Editing a minibinder against a Hymenobacter ferritin-like protein

The target was a ferritin-like domain-containing protein from Hymenobacter: MNQQALKDLIKTALSALQSGGEVGAKATADALKAATNPDLRAALNQDIEVAKDWTKRIEAAIAEVGGVPSQDNKIVEAHYEVSKETQKEAETETVRDLGIISSAQLSLLYWVASFGTLREYAEAAGYTQTAQAMQQSLHEAKQADEQYTAIAKSILATK

The starting design was a 65-residue minibinder: SLSPEERARLFAEGEEAMRTSKDNEELTERMQRIVSRADEEDRPRLRELNTRVTIRRIEAAAAAQ

Backbone model:
Amino acid sequence: MNQQALKDLIKTALSALQSGGEVGAKATADALKAATNPDLRAALNQDIEVAKDWTKRIEAAIAEVGGVPSQDNKIVEAHYEVSKETQKEAETETVRDLGIISSAQLSLLYWVASFGTLREYAEAAGYTQTAQAMQQSLHEAKQADEQYTAIAKSILATK
Amino acid sequence: SLSPEERARLFAEGEEAMRTSKDNEELTERMQRIVSRADEEDRPRLRELNTRVTIRRIEAAAAAQ
């Protein structure tokens, strides 16, 4: 395994997560303004606070690896743009809430995949603090995803 | 840094919020204030507790419908 090539991959991934975190924070704040279901609003509020922890962990990870190139996160930007369109087109508050949930879960699965691969790659490269931080964020993303599934089921059960 | 007694009281405040909040929006807001007073090492655990409890309340409410 070319260790420098692995380390370069890790740096690129961390740069994408730093940029994605900035875009994701705007997306979550906008979703909260539009959301009406109290359980959904609670979940979005907690995601805002958890994302601050993710930002701190990503910054610490960038320091451990010695810095990262600049990068725009085109994936998270596209998620945000699609979510805005879905919210605008929703004909009812309930459908808008369901669309917000769908967008949130798509984004969370991107974070699950990103944190999960970074944990493994960072451990293999000897970036022990980064691996531990990514494991914690991975756990949190999976819990948030589970919460959104429960909310969607609840909304659909009352229809 | 909190003493063990202060830490125990803070977690007890979280349990009280879980018993007395009228809905998950109020519960989560109260828990965020509790989290802000916690040592950083305890914050993920307090947030996890909030998530677990809010899920249970959502599922229980759906089952009662």

The site lay along target helices, roughly from P38 to R57 and from Q136 to A157, and mixed charged residues with glutamines and small nonpolar side chains. The binder's second helix faced the first stretch, and its third helix touched both. All structures and binding effects described here were computed rather than measured.

Each mutant was built on and compared with the best design so far, called the reference. Edited residues are always the binder's, and the partners they touch are the target's.

The first mutant carried E40T, E48D and N50L. E40 had formed a salt bridge with target K56, E48 had hydrogen-bonded to H139 and Q143, and N50 to Q46. Computationally, this mutant bound far less favorably than the starting design, which remained the reference. It had no reliable placement on the target. Leucine's side chain cannot hydrogen-bond to Q46, which may have contributed, as may the changes to the glutamates.

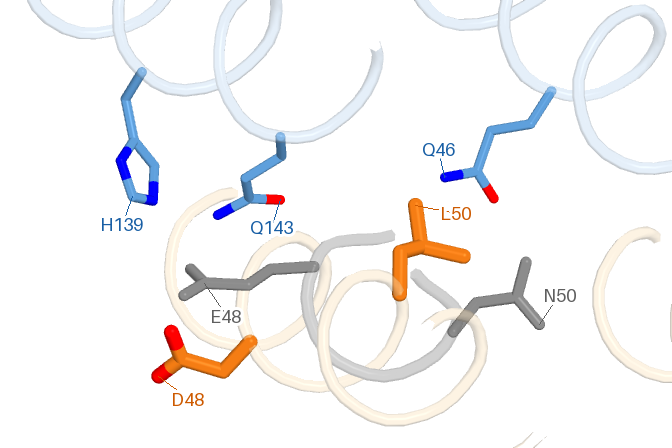
N50L and E48D are overlaid on the reference pose near target Q46, H139 and Q143, with old side chains gray, new ones orange and target residues blue. Dashes in these pictures mark polar contacts in a single prediction; the text goes by what most predictions agree on, which may be fewer bonds.

Next came R43K, P44V and T54K. R43 had sat near the like-charged target K56, P44 had only grazed R57, Q136 and E140, and T54 had hydrogen-bonded to Q147. Against the target, these edits made for a better predicted binder, and all were carried forward. K43 formed a salt bridge with D53, V44 rested against Q136 and H139, and K54 hydrogen-bonded to Q46. Binder E40 also paired with target R57, while binder R47 settled against V50, close to R57. Trading repulsion for attraction and removing a helical proline were both plausible benefits, but could not be separated.

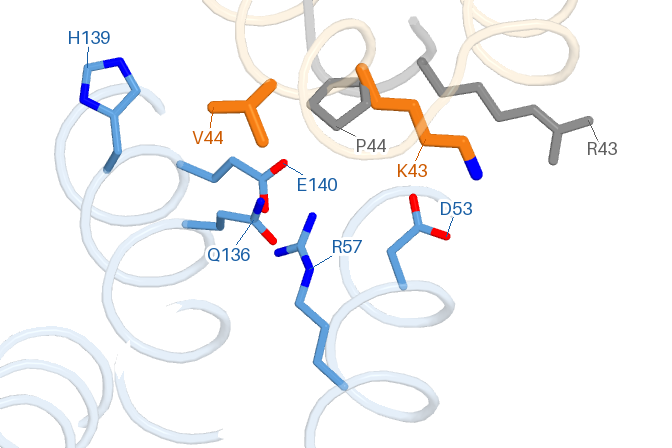
P44V and R43K are shown with target D53, R57, Q136, H139 and E140.

R33K, E40D and A62R followed. R33 had no lasting target contact, E40 lay near D53 while pairing with R57, and A62 touched S154. Were the binder to take on these edits, the predicted result would be improved binding, so this mutant became the reference. K33 stayed clear of the target and D40 only brushed it, but R62 stretched across K153, S154 and A157. Arginine's long side chain probably extended the interface, although its effect was not isolated.

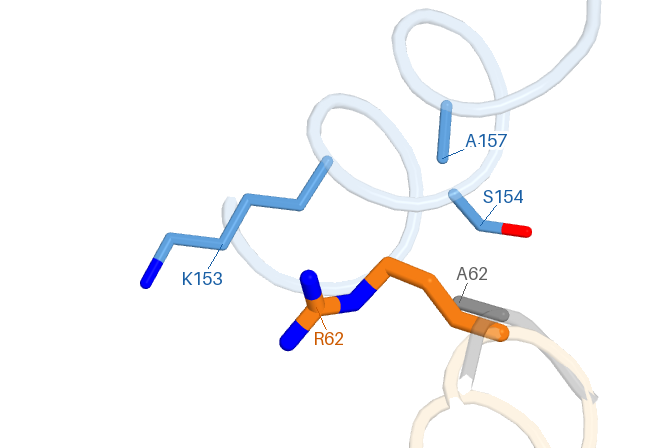
A62R is shown with target K153, S154 and A157.

Another mutant paired R47N with N50Y. R47 had lain against target V50 and formed salt bridges with D53 and E140, while N50 hydrogen-bonded to Q46. Given these edits, the binder was expected to bind far worse, and they were dropped. No dependable bound arrangement emerged. Asparagine lacks the length and charge to link those acids, and tyrosine may have been too bulky beside Q46.

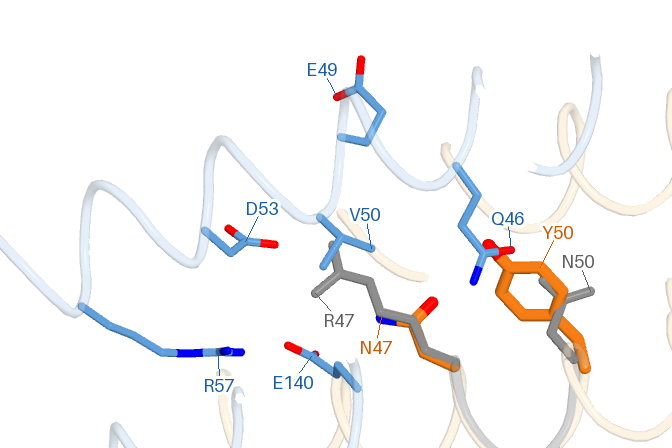
R47N and N50Y are overlaid on the reference pose near target Q46, V50, D53 and E140.

K54L and I55L changed neighboring positions. K54 had hydrogen-bonded to target Q46 and Q147, and I55 had nestled against E146, Q147 and A150. Where these edits were made, modelled affinity fell steeply, so the reference stood. L54 scarcely met the glutamines, L55 kept only E146, and binder T51 lost its hydrogen bond to Q46. The glutamines seemed to prefer polar partners, and isoleucine's branching may have fitted its patch better than leucine's.

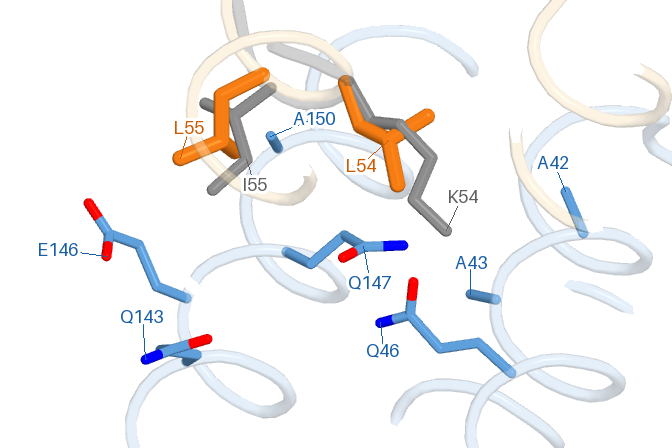
I55L and K54L are shown with target Q46, E146, Q147 and A150.

E41R, K54N and R62P were then combined. Binder E41 had merely skimmed target Q136, whereas K54 bonded to Q46 and Q147 and R62 covered the patch around S154. In the computation, this mutant compared very unfavorably with the reference and was discarded. Its position on the target was uncertain. Asparagine may not have reproduced lysine's hydrogen bonds, and proline could have disrupted the end of the third helix.

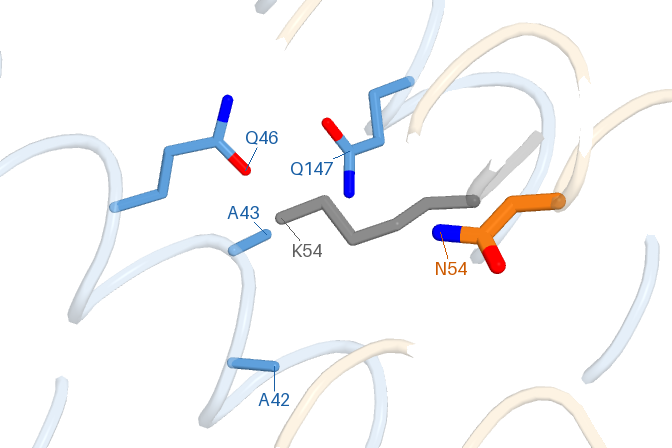
K54N is shown with target A42, A43, Q46 and Q147.

The next edits were E25D, K43E and T51I. E25 had touched target P38 and A42 and paired with R41, K43 had paired with D53, and T51 had hydrogen-bonded to Q46 while touching Q143 and Q147. Together they made for a much worse predicted binder and were not kept. With no trustworthy complex to inspect, the possible causes included a shorter reach toward R41, an acid facing D53, and the loss of threonine's hydroxyl.

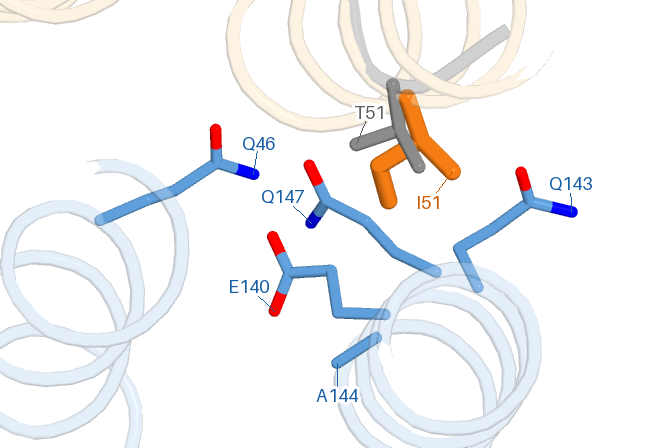
T51I is overlaid on the reference pose near target Q46, Q143 and Q147.

E41D, R47A and N50I altered a marginal contact with target Q136, the bridge between D53 and E140, and a hydrogen bond to Q46, respectively. Were the binder to adopt them, a large loss of binding would be expected, so the reference was retained. The mutant found no convincing position. Alanine removed the charge between the acids and isoleucine removed the amide facing Q46, and either might have sufficed.

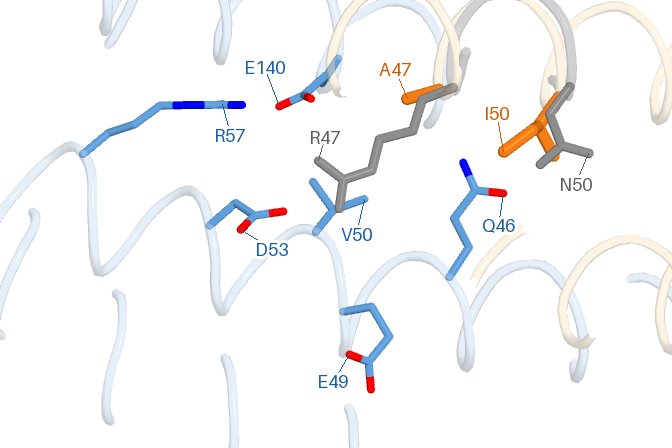
R47A and N50I are overlaid on the reference pose near target Q46, V50, D53 and E140.

T28F, Q32N and V44R came next. T28 had sat against target A42 and Q46, Q32 against E49, and V44 against Q136, H139 and E140. With these edits, the binder was predicted to bind far worse, and the mutant was set aside. Its contacts could not be assigned reliably. Phenylalanine and arginine may have crowded places where compact side chains had fitted.

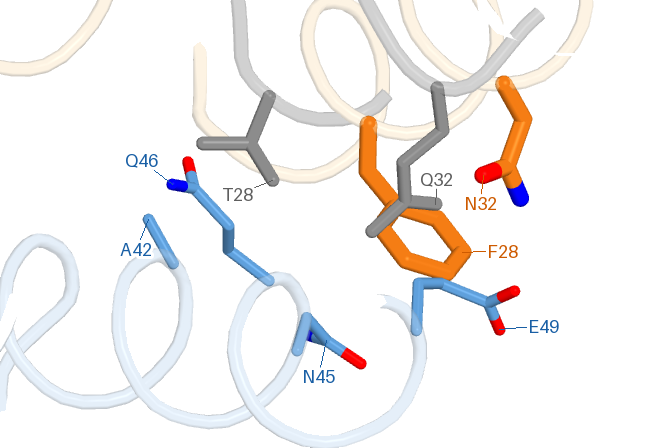
T28F and Q32N are overlaid on the reference pose near target A42, N45, Q46 and E49.

Another mutant carried K43D, R47K and R52N. K43 and R47 had both paired with target D53, R47 also with E140, and R52 had hardly reached Q143. Where these edits were made, computed affinity dropped sharply, and none was retained. No well-defined complex resulted. Aspartate probably repelled D53, so this mutant could not show whether lysine alone might replace R47.

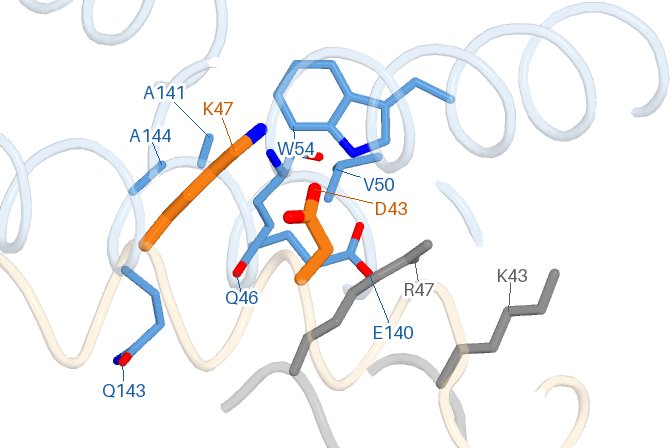
R47K and K43D are overlaid on the reference pose near target Q46, V50, E140 and Q143.

E25Q, V44K and Q65Y were tried together. E25 had paired with target R41, V44 had fitted beside H139, and the terminal Q65 had lightly touched S154, A157 and T158. Computationally, the mutant bound much less favorably than the reference, which stayed in place. Its binding geometry was unresolved. Glutamine kept glutamate's size but not its charge, and lysine may have been too long for valine's niche.

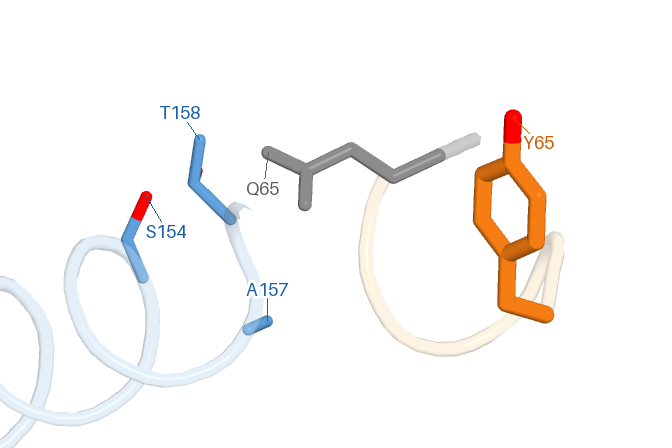
Q65Y is overlaid on the reference pose near target S154, A157 and T158.

E25W, R47L and Q65K replaced the partner of target R41, the partner of D53 and E140, and the loosely held terminus. Against the target, they made for a far worse binder in the prediction and were abandoned. No credible placement emerged. Tryptophan and leucine offer nonpolar surface but cannot form salt bridges, which these charged patches seemed to favor.

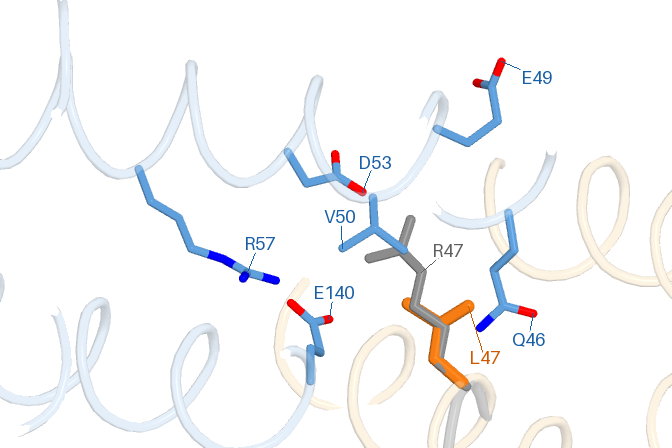
R47L is overlaid on the reference pose near target V50, D53, R57 and E140.

K43R and V44I each kept the side chain's chemical class. K43 had paired with target D53, and V44 had touched Q136, H139 and E140. Were the binder to take on both, the modelled result would be a large loss of binding, so neither was kept. R43 still paired with D53, but I44 rested only on Q136. The larger isoleucine may have fitted poorly, though the contacts did not fully explain so large a loss.

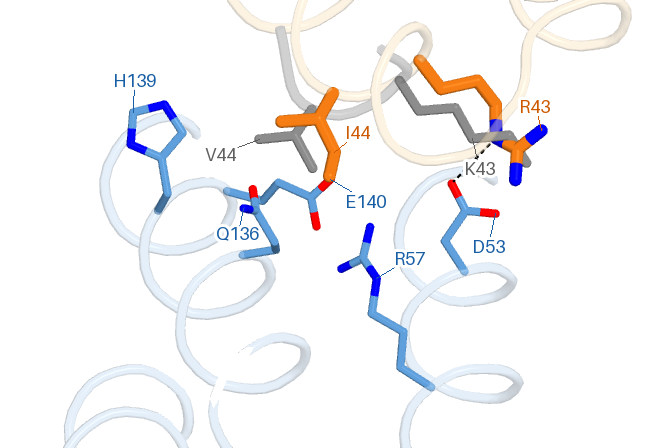
V44I and K43R are shown with target D53, Q136, H139 and E140.

E25G and K43E changed the residues paired with target R41 and D53. Given these edits, the binder was expected to bind much worse, and the reference was unchanged. The mutant could not be placed with confidence. Glycine removed a charged side chain and may have loosened the second helix, while glutamate probably repelled D53.

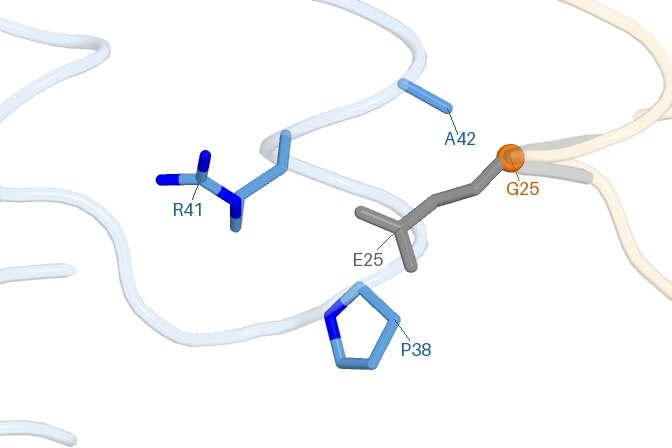
E25G is overlaid on the reference pose near target P38, R41 and A42.

Q32Y and D40S followed. Q32 had leaned on target E49, and D40 had only grazed R57 and Q136. Where this pair was introduced, predicted affinity fell a long way, and it was dropped. No reliable complex was obtained. The modest original contacts offered little explanation, although tyrosine might have been too large beside E49.

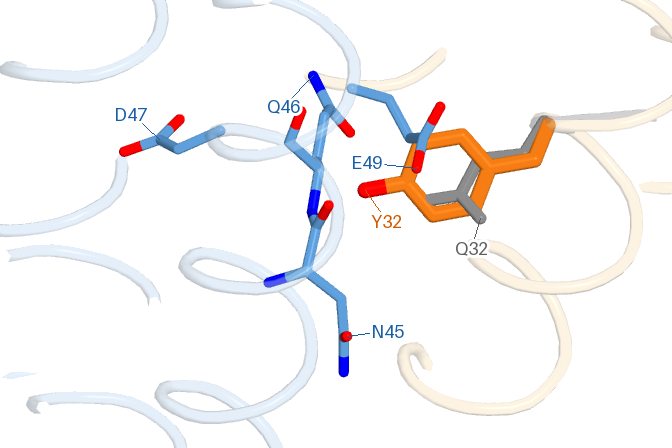
Q32Y is overlaid on the reference pose near target N45, Q46, D47 and E49.

The next mutant held T28S, R47I and R62S. T28 had touched target A42 and Q46, R47 had linked D53 and E140, and R62 had lain along K153, S154 and A157. Computationally, it compared very poorly with the reference and was discarded. Its placement was again uncertain. The serines offered less packing surface, and isoleucine could not pair with the acids, so several losses may have added up.

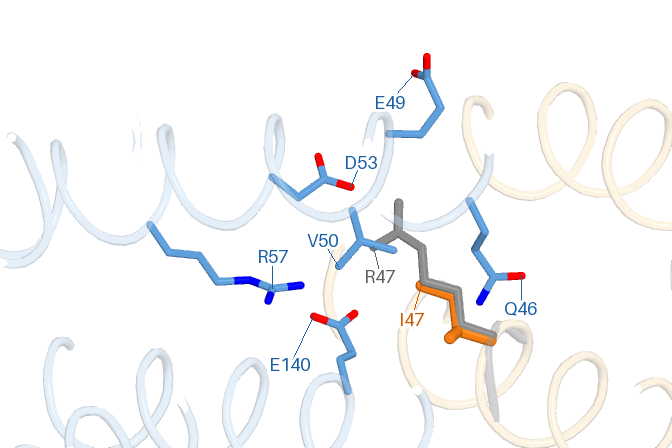
R47I is overlaid on the reference pose near target V50, D53, R57 and E140.

Q32L, N50D and R62F changed residues touching target E49, Q46 and the patch around S154, respectively. They made for a worse predicted binder and were not carried forward. L32 still touched E49 and D50 still hydrogen-bonded to Q46, while F62 kept S154 and A157 but not K153. Binder D40 gained a salt bridge with target R57, but binder E25 lost its bridge to R41 and binder T51 its hydrogen bond to Q46. These indirect losses may have outweighed the gain.

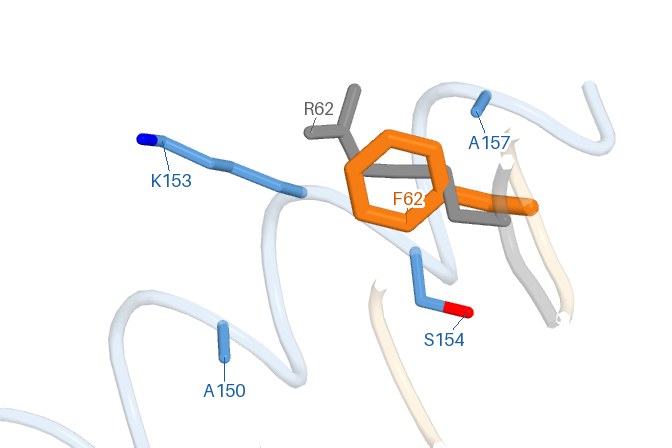
R62F is shown with target A150, K153, S154 and A157.

Q32N was then paired with D39E. Q32 had touched target E49, while the binder's own D39, in a loop, had no persistent target contact. Were the binder to take on this pair, an improvement in binding would be expected, and both edits were kept. N32 still touched E49, and E39 stayed off the interface. Binder T28 gained contact with target N45, and binder D40 paired with R57, although it also approached the like-charged D53. The shorter amide may have let the helix settle closer. The result also suggested that T28F or V44R had caused the earlier loss involving Q32N.

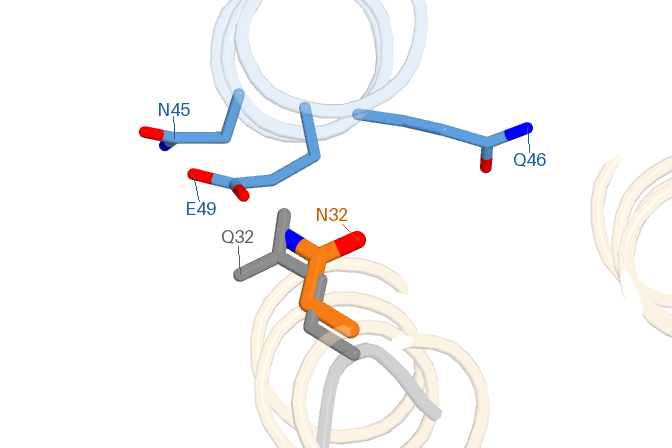
Q32N is shown with target N45, Q46 and E49.

That mutant was the best design overall, with a confidently modelled interface and far better predicted binding than the start. It carried Q32N, R33K, D39E, E40D, R43K, P44V, T54K and A62R.

Its sequence was: SLSPEERARLFAEGEEAMRTSKDNEELTERMNKIVSRAEDEDKVRLRELNTRVKIRRIEAARAAQ

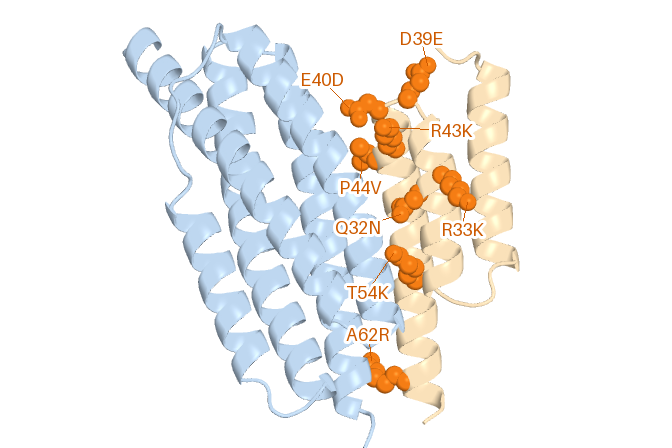
The whole final complex is shown with the target pale blue, the binder pale orange and side chains that differ from the start as orange spheres.

Because edits always came in groups, preferences at single positions remained inferences. On the binder's third helix, the predictions favored positive charge facing the target's acids, with K43 at D53 and R47 spanning D53 and E140. They favored polar N50, T51 and K54 around target Q46 and Q147, and a compact V44 against Q136, H139 and E140. Farther along, nonpolar I55 and I58 covered the surface around target A150, and a long R62 reached K153, S154 and A157. On the second helix, the favored design had N24 hydrogen-bonding to target D39, E25 pairing with R41, and modestly sized T28 and N32 against A42, N45 and E49.

The predictions argued against combinations that replaced binder R47 or E25, put an acid at 43, enlarged the side chains at 28, 32 or 44, or placed hydrophobic residues at 50, 51 or 54. Overall, they favored matched charges, polar partners for the target's glutamines, and compact side chains where the helices met.